The target was a DUF1801 domain-containing protein from Macrococcus.

Target sequence: MNQETVYMDEFVSKLCDDKRTQFQQLYQLFKETSGYEGVLWGPSMVGFGEYHYEIDEKFEGDAPLVAFAIKKNKISLYLAPDNDERDVLLKSLGKHTVGKTCVYINQIEDIDTEVLKALIKSTMQYLKKKYQKT

Starting antibody Fv, numbered sequentially along each chain: VH: QVQLQQSGAELVKPGASVKLSCTPSGFTFTNPRIQWVKQRPEQGLEWIGRILLGSGYIKYDPKFQGKATITADTSSNTAYLQLSSLTSEDTAVYYCASPHYQWPNSGALVYWGQGTTVTVSS VL: DIEMTQSPSSLGVSVGEKVTMSCKSSQNTKDLLGNNNNLAWYQQKPGQSPKLLIYWVSNRHSGVPDRFTGTGSGTDFTLTISSVKAEDLAVYYCQQLHNRRLTFGAGTKLELK

Predicted complex (target, then binder):
């Protein structure tokens, strides 16, 4: 058993066939675009890269630069909501909705993956600039 | 196999300092998170702090600021815990521990060192 | 600051008995990702390092027997052993991550009657 990937492999093995296909496509897209391997940042959240935030003394932590989660009826995309470029790019993404923190899609086939790659790159650049120590 | 190897037992006098080490082995993933935990005899677990070896970010429990200093040597991939101004209250087993790299922000510690016993005696 | 309260502090049991122990967090807080489920359980036997049993409230770590079950939400969490074996005699700790800090409960000691 490969100790390096055992928990990711177990997570993937529990997905039904249609969700596993969506997972594999998203994982590869995020990995290739971000340049990071994906790791579990929550029970169903796969995150790429890492930054460290300290908004105030009572709200600090670690977070992935970008992430996705495969849910029962939707896919959540974690793309920093306070990035002004995000709203411009979303206009070209395809079918989606926007919640307080996430962008939601039903399936990868509903969106333009080149726009998603641009969103990933924009989000990472924004967060690195905002949270780098200088 | 992933292991956290800790330095040997320490018998020290009050007022002295001691420096404990923790060396991960069997990891192919870089930048492990190393946590330090104190356990006094017949007592519970107390978190001291953590270091992210790759980035160097350190966080302490406020109770241990001034008592504990966490450092690392990236060339040897070794984390250190220094305890200063030792008193009988510092007599304990000190563990290093780490989460699995695939769930780095769960707080769950899957890898534990064998522990280092520090005995402060007059 | 988060406090974790475990109860009972000790519990006498017979082999084969069902055991339930409680862990309560002083705060129900979410991190930036919306997670409020960074709760783990550990088993520690005398002279040994702690051993991870449960992570993310209810996920059994690899190799942990299925008689161990974690449940809970919000501030209230429970570890259940469906049928105690002699090898389960240990101290059990809950632990939460919040704002980069880990907080352990004081432990529940499981002993034979």

All structures and binding effects described here were computed rather than measured, so they remain predictions.

## Trial 1: VH L52→V

VH L52, in CDR-H2, only grazed target E50 and H52. Shortening it to valine was predicted to be harmful, and the starting design remained the template. Valine made no lasting contact with the target. Elsewhere, VH T28 lost target E4 and VH P104 lost target W41, although other contacts formed. The leucine may have helped position neighboring loops.

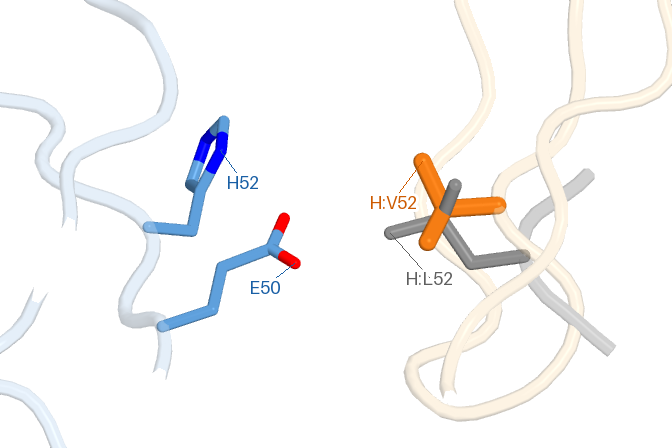
VH L52→V beside target E50 and H52, with the old side chain in gray, the new one in orange and target residues in blue. These views use one predicted model apiece and draw its polar contacts as dashes; some don't hold up in repeat predictions, and the text doesn't count them.

## Trial 2: VH T28→A, VH F29→W and VL L32→Y

In CDR-H1, T28 hydrogen-bonded to and lay against target E4, which F29 brushed. In CDR-L1, L32 packed against target Y53 and F59 and hydrogen-bonded to Y53 through its backbone. Together, the mutations gave a large predicted loss and were dropped.

Neither new VH residue held onto the target. VL Y32 touched target Y53 and A63 but lacked the F59 contact and the hydrogen bond, while nearby VL residues lost target W41 and P43. The bulkier ring may have displaced CDR-L1, but no single mutation could be blamed.

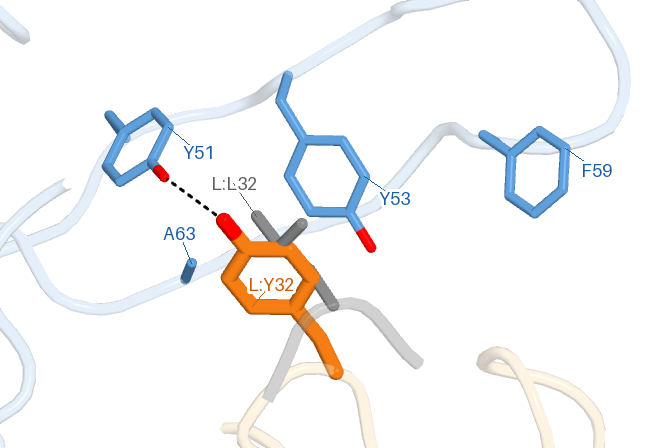
VL L32→Y with target Y51, Y53, F59 and A63.

## Trial 3: VL N37→D

VL N37, in CDR-L1, rested against P43 in a target loop. With aspartate here, computed binding went down sharply, so the template was unchanged. The complex could not be modelled with confidence. Aspartate resembles asparagine in size, so its charge or its lack of a side-chain hydrogen-bond donor may have been responsible.

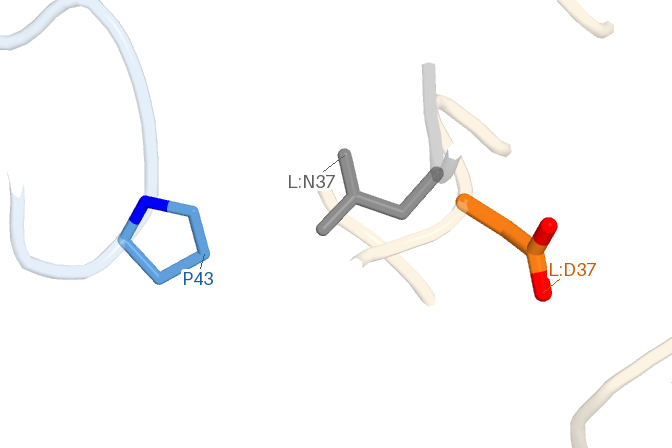
VL N37→D next to target P43.

## Trial 4: VH W103→G

VH W103, in CDR-H3, lay against Y7 on a target helix. Glycine was predicted to be strongly deleterious and was not kept. No reliable binding arrangement emerged. Removing the side chain probably sacrificed nonpolar contact and made the loop more flexible.

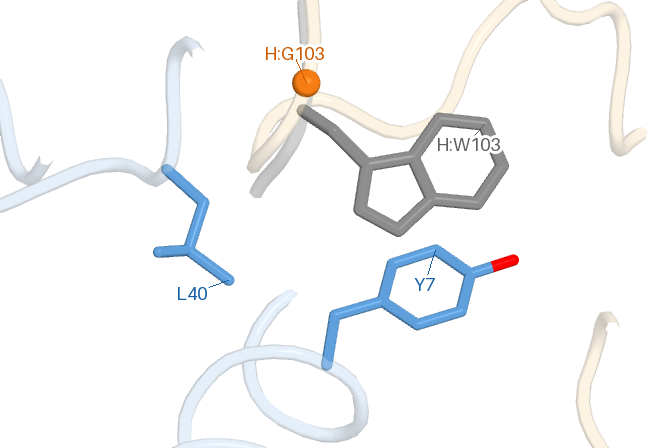
VH W103→G with target Y7 and L40.

## Trial 5: VH Y101→M

VH Y101, in CDR-H3, packed against target E4 and hydrogen-bonded to its backbone. Methionine brought a predicted gain, and this design became the template.

The new side chain only skimmed target V39. VH Q102 picked up contact with target E4, while VH Y57 lost target H52 and VH P104 lost target W41. These contacts did not explain the gain, though a slimmer side chain may have let the loop settle more comfortably.

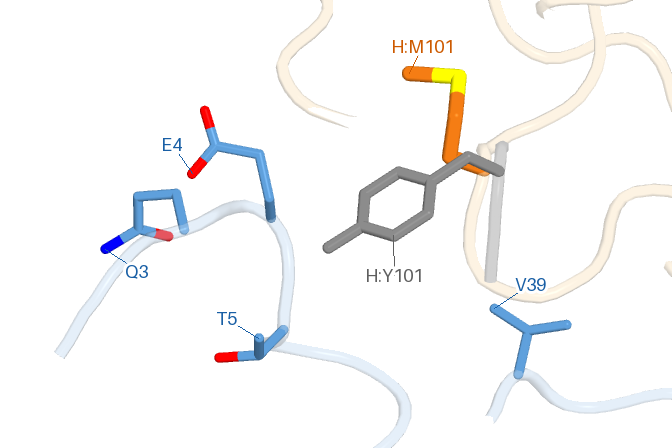
VH Y101→M among target Q3, E4, T5 and V39.

## Trial 6: VL N37→Y

The asparagine against target P43 was next exchanged for tyrosine. A large predicted loss followed, and the template stood. Tyrosine kept no steady contact with the target, although VH T28 gained a backbone hydrogen bond to target E4. Taken with the aspartate result, this suggested that the position suited a small, neutral amide.

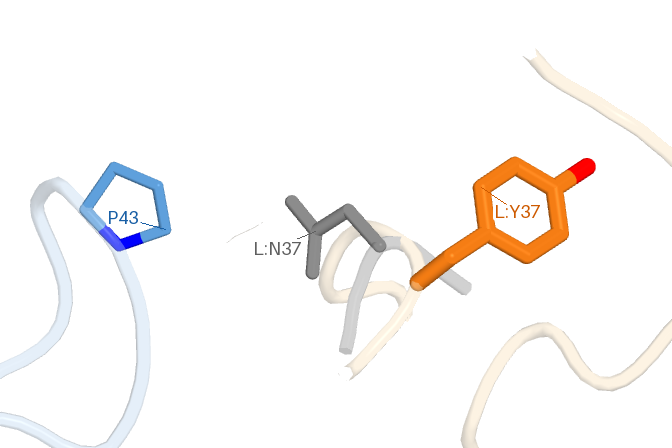
VL N37→Y next to target P43.

## Trial 7: VH T28→R, VH Y57→F and VL L33→T

VH T28 lay against target E4, and VH Y57, in CDR-H2, brushed target E54. VL L33, in CDR-L1, packed against target W41, M45 and P64. The combination was predicted to be very harmful and was discarded.

VH R28 formed a salt bridge with target E4, and VH F57 met target H52. However, VL T33 retained only target M45, and VL N35 lost its hydrogen bond to the backbone of target W41. A short, polar threonine plausibly covered this hydrophobic patch poorly, although the trial did not isolate its effect.

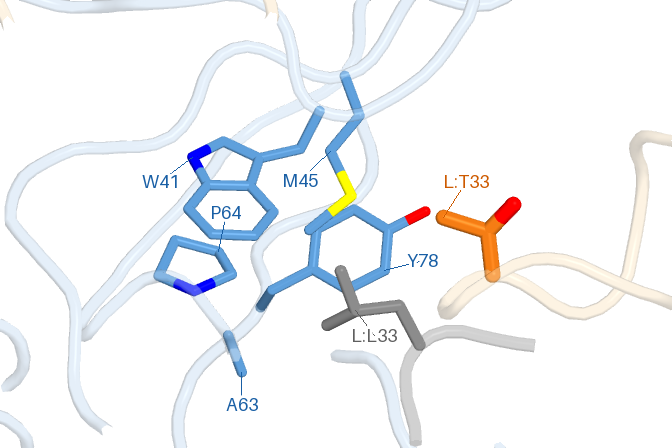
VL L33→T with target W41, M45, A63, P64 and Y78.

## Trial 8: VL L33→P

The same leucine, contacting target W41, M45 and P64, was now mutated alone. Proline sent computed binding steeply down, leaving the template as it was. No dependable model of the complex resulted. Like threonine, proline lacks leucine's reach, and its ring may also have distorted the CDR-L1 backbone.

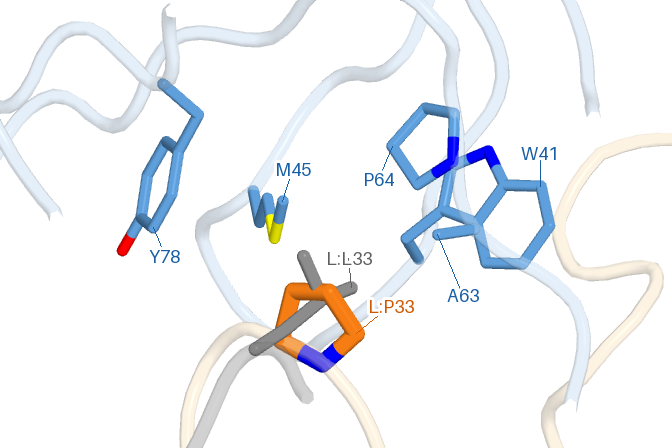
VL L33→P with target W41, M45, A63, P64 and Y78.

## Trial 9: VH W103→L

The tryptophan resting on target Y7 was replaced by leucine. This was predicted to be beneficial and was carried into the template alongside VH M101.

Leucine contacted both Y7 and the target strand residue L40. VH P104 regained target W41, VH N105 hydrogen-bonded to that residue's backbone, and VH Y57 returned to target H52, although VL L32 and N99 lost some contacts. Leucine probably fitted between helix and strand better than tryptophan, while supplying the nonpolar surface that glycine lacked.

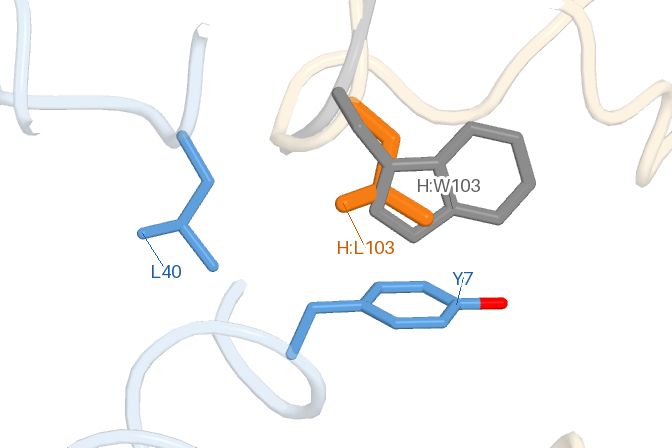
VH W103→L with target Y7 and L40.

## Trial 10: VH V110→A

VH V110, in CDR-H3, made only glancing contact with target Y7. Alanine was predicted to be neutral, so the template kept valine. The contact remained marginal, and the loss of a salt bridge between VL R100 and target E60 had no evident cost. This position seemed peripheral to the interface.

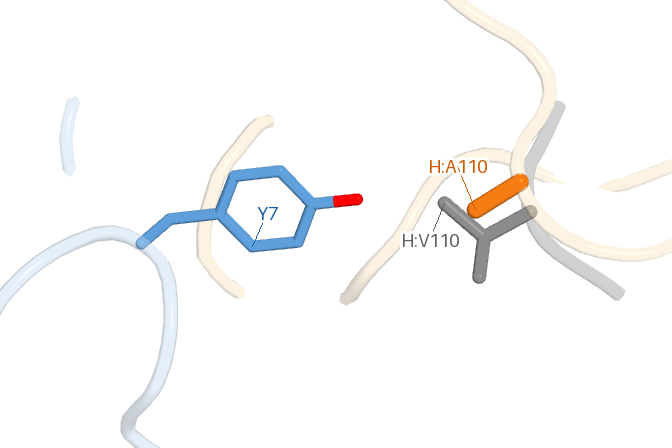
VH V110→A near target Y7.

## Trial 11: VH L103→E

VH L103 spanned target Y7 and L40. Substituting glutamate caused a large predicted loss, and leucine was retained. Glutamate still touched target Y7 but not L40, and VH N105 lost its hydrogen bond to target W41. Hydrogen bonds regained by VL L32 and N99 did not compensate. Placing a carboxylate in this nonpolar site probably cost it hydration without providing a charged partner.

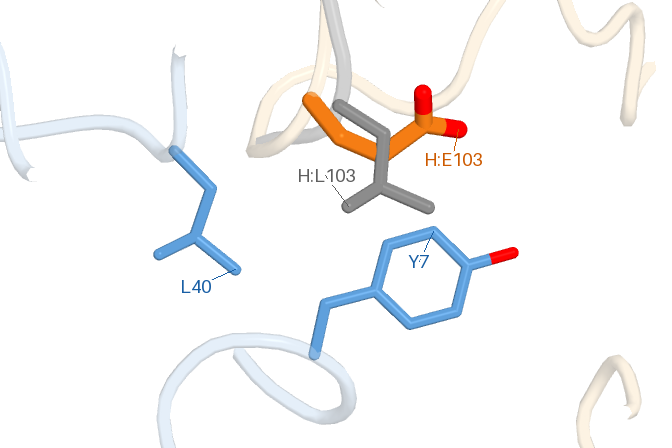
VH L103→E with target Y7 and L40.

## Trial 12: VH Y57→F

In the template, VH Y57 lay against target H52. Removing its hydroxyl was predicted to be harmless but no improvement, so tyrosine stayed. Phenylalanine made the same contact, suggesting that the ring was sufficient. This also made the mutation an unlikely cause of the loss in trial 7, although that template was different.

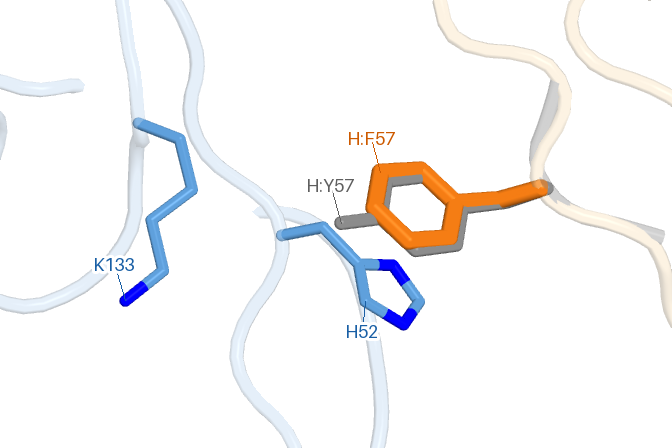
VH Y57→F with target H52 and K133.

## Trial 13: VH P104→Y

VH P104, in CDR-H3, sat against the target strand residues V39 and W41. Computed binding went down with tyrosine, and the mutation was set aside. Tyrosine found no stable contact, VH L103 lost target L40, and VH R50 lost its salt bridge to target D62, despite some new VL contacts. Proline probably both fitted the strand and held the loop in shape.

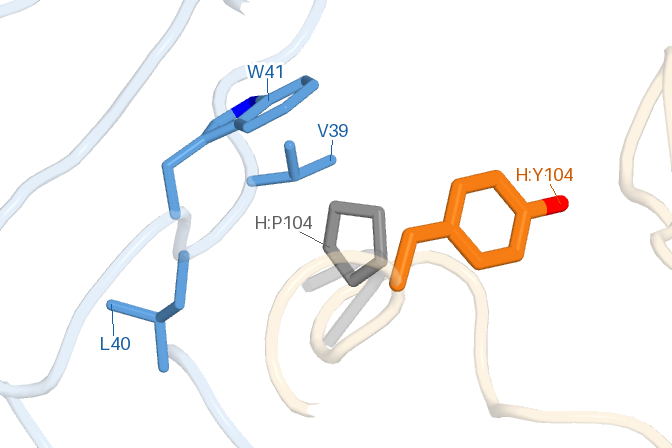
VH P104→Y with target V39, L40 and W41.

## Trial 14: VH M101→P, VL H61→N and VL R100→Y

VH M101 grazed target E4 and V39. VL H61, in CDR-L2, packed against and hydrogen-bonded to target Y7. VL R100, in CDR-L3, touched target E60 and G61, making a salt bridge and a backbone hydrogen bond with E60. The three mutations together were predicted to be helpful and gave the new template.

VH P101 still only skimmed target V39, and VL N61 preserved the hydrogen bond to target Y7. VL Y100 gave up the salt bridge but spread across target H52, E60, G61 and D62, while VL N99 regained hydrogen bonds to the backbone of target K58 and E60. Broader packing or a stiffer CDR-H3 could have contributed, but the effects could not be separated.

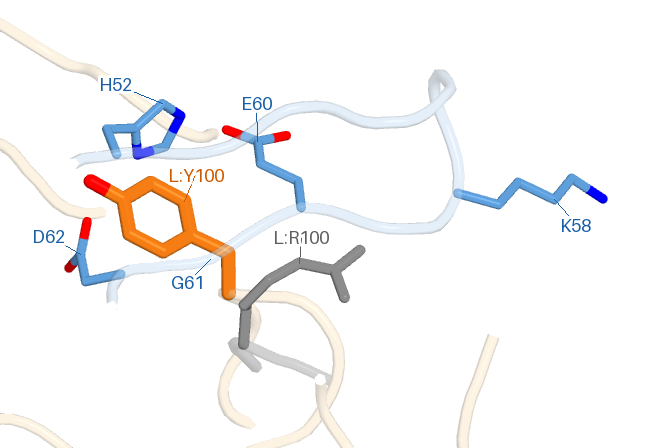
VL R100→Y with target H52, K58, E60, G61 and D62.

## The resulting design

The best design carried VH Y101→P, VH W103→L, VL H61→N and VL R100→Y. Its predicted binding was far better than the starting design's, and its interface was modelled with confidence.

Final sequence: VH: QVQLQQSGAELVKPGASVKLSCTPSGFTFTNPRIQWVKQRPEQGLEWIGRILLGSGYIKYDPKFQGKATITADTSSNTAYLQLSSLTSEDTAVYYCASPHPQLPNSGALVYWGQGTTVTVSS VL: DIEMTQSPSSLGVSVGEKVTMSCKSSQNTKDLLGNNNNLAWYQQKPGQSPKLLIYWVSNRNSGVPDRFTGTGSGTDFTLTISSVKAEDLAVYYCQQLHNYRLTFGAGTKLELK

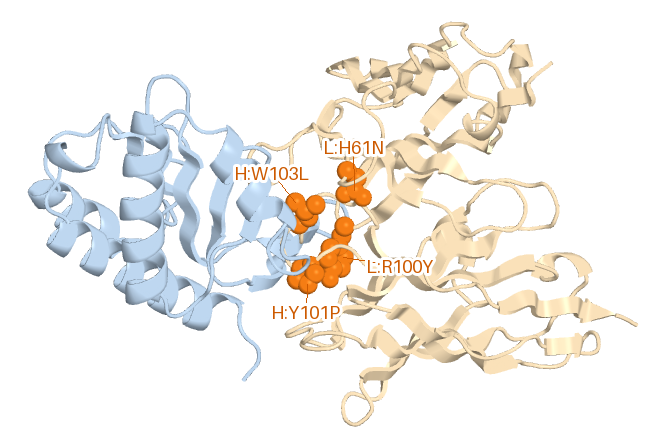
The whole final complex, with the target in pale blue, the binder in pale orange and side chains that differ from the start as orange spheres.

## What the predictions favor

The predictions favored nonpolar coverage of target Y7 and the V39 to W41 strand, with a medium-sized hydrophobic residue at VH 103 and proline at VH 104. In CDR-L1, they favored leucine at VL 33 against target W41, M45 and P64, and asparagine at VL 37 beside target P43. Tyrosine and phenylalanine served equally at VH 57, and methionine was preferred to tyrosine at VH 101. The proline at VH 101, asparagine at VL 61 and tyrosine at VL 100 were supported only as a set.

The final model also retained salt bridges from VH R33, R50 and K59 to the acidic target patch of E50, E60 and D62. VH Q102 hydrogen-bonded to the target backbone, and VL W56 covered target L40, G42 and P43. None of these binder residues was mutated, so their importance was inferred from contacts alone.

The predictions argued against glycine or a negative charge at VH 103, a bulky ring at VH 104, aspartate or tyrosine at VL 37, proline and possibly threonine at VL 33, and shortening VH L52 to valine.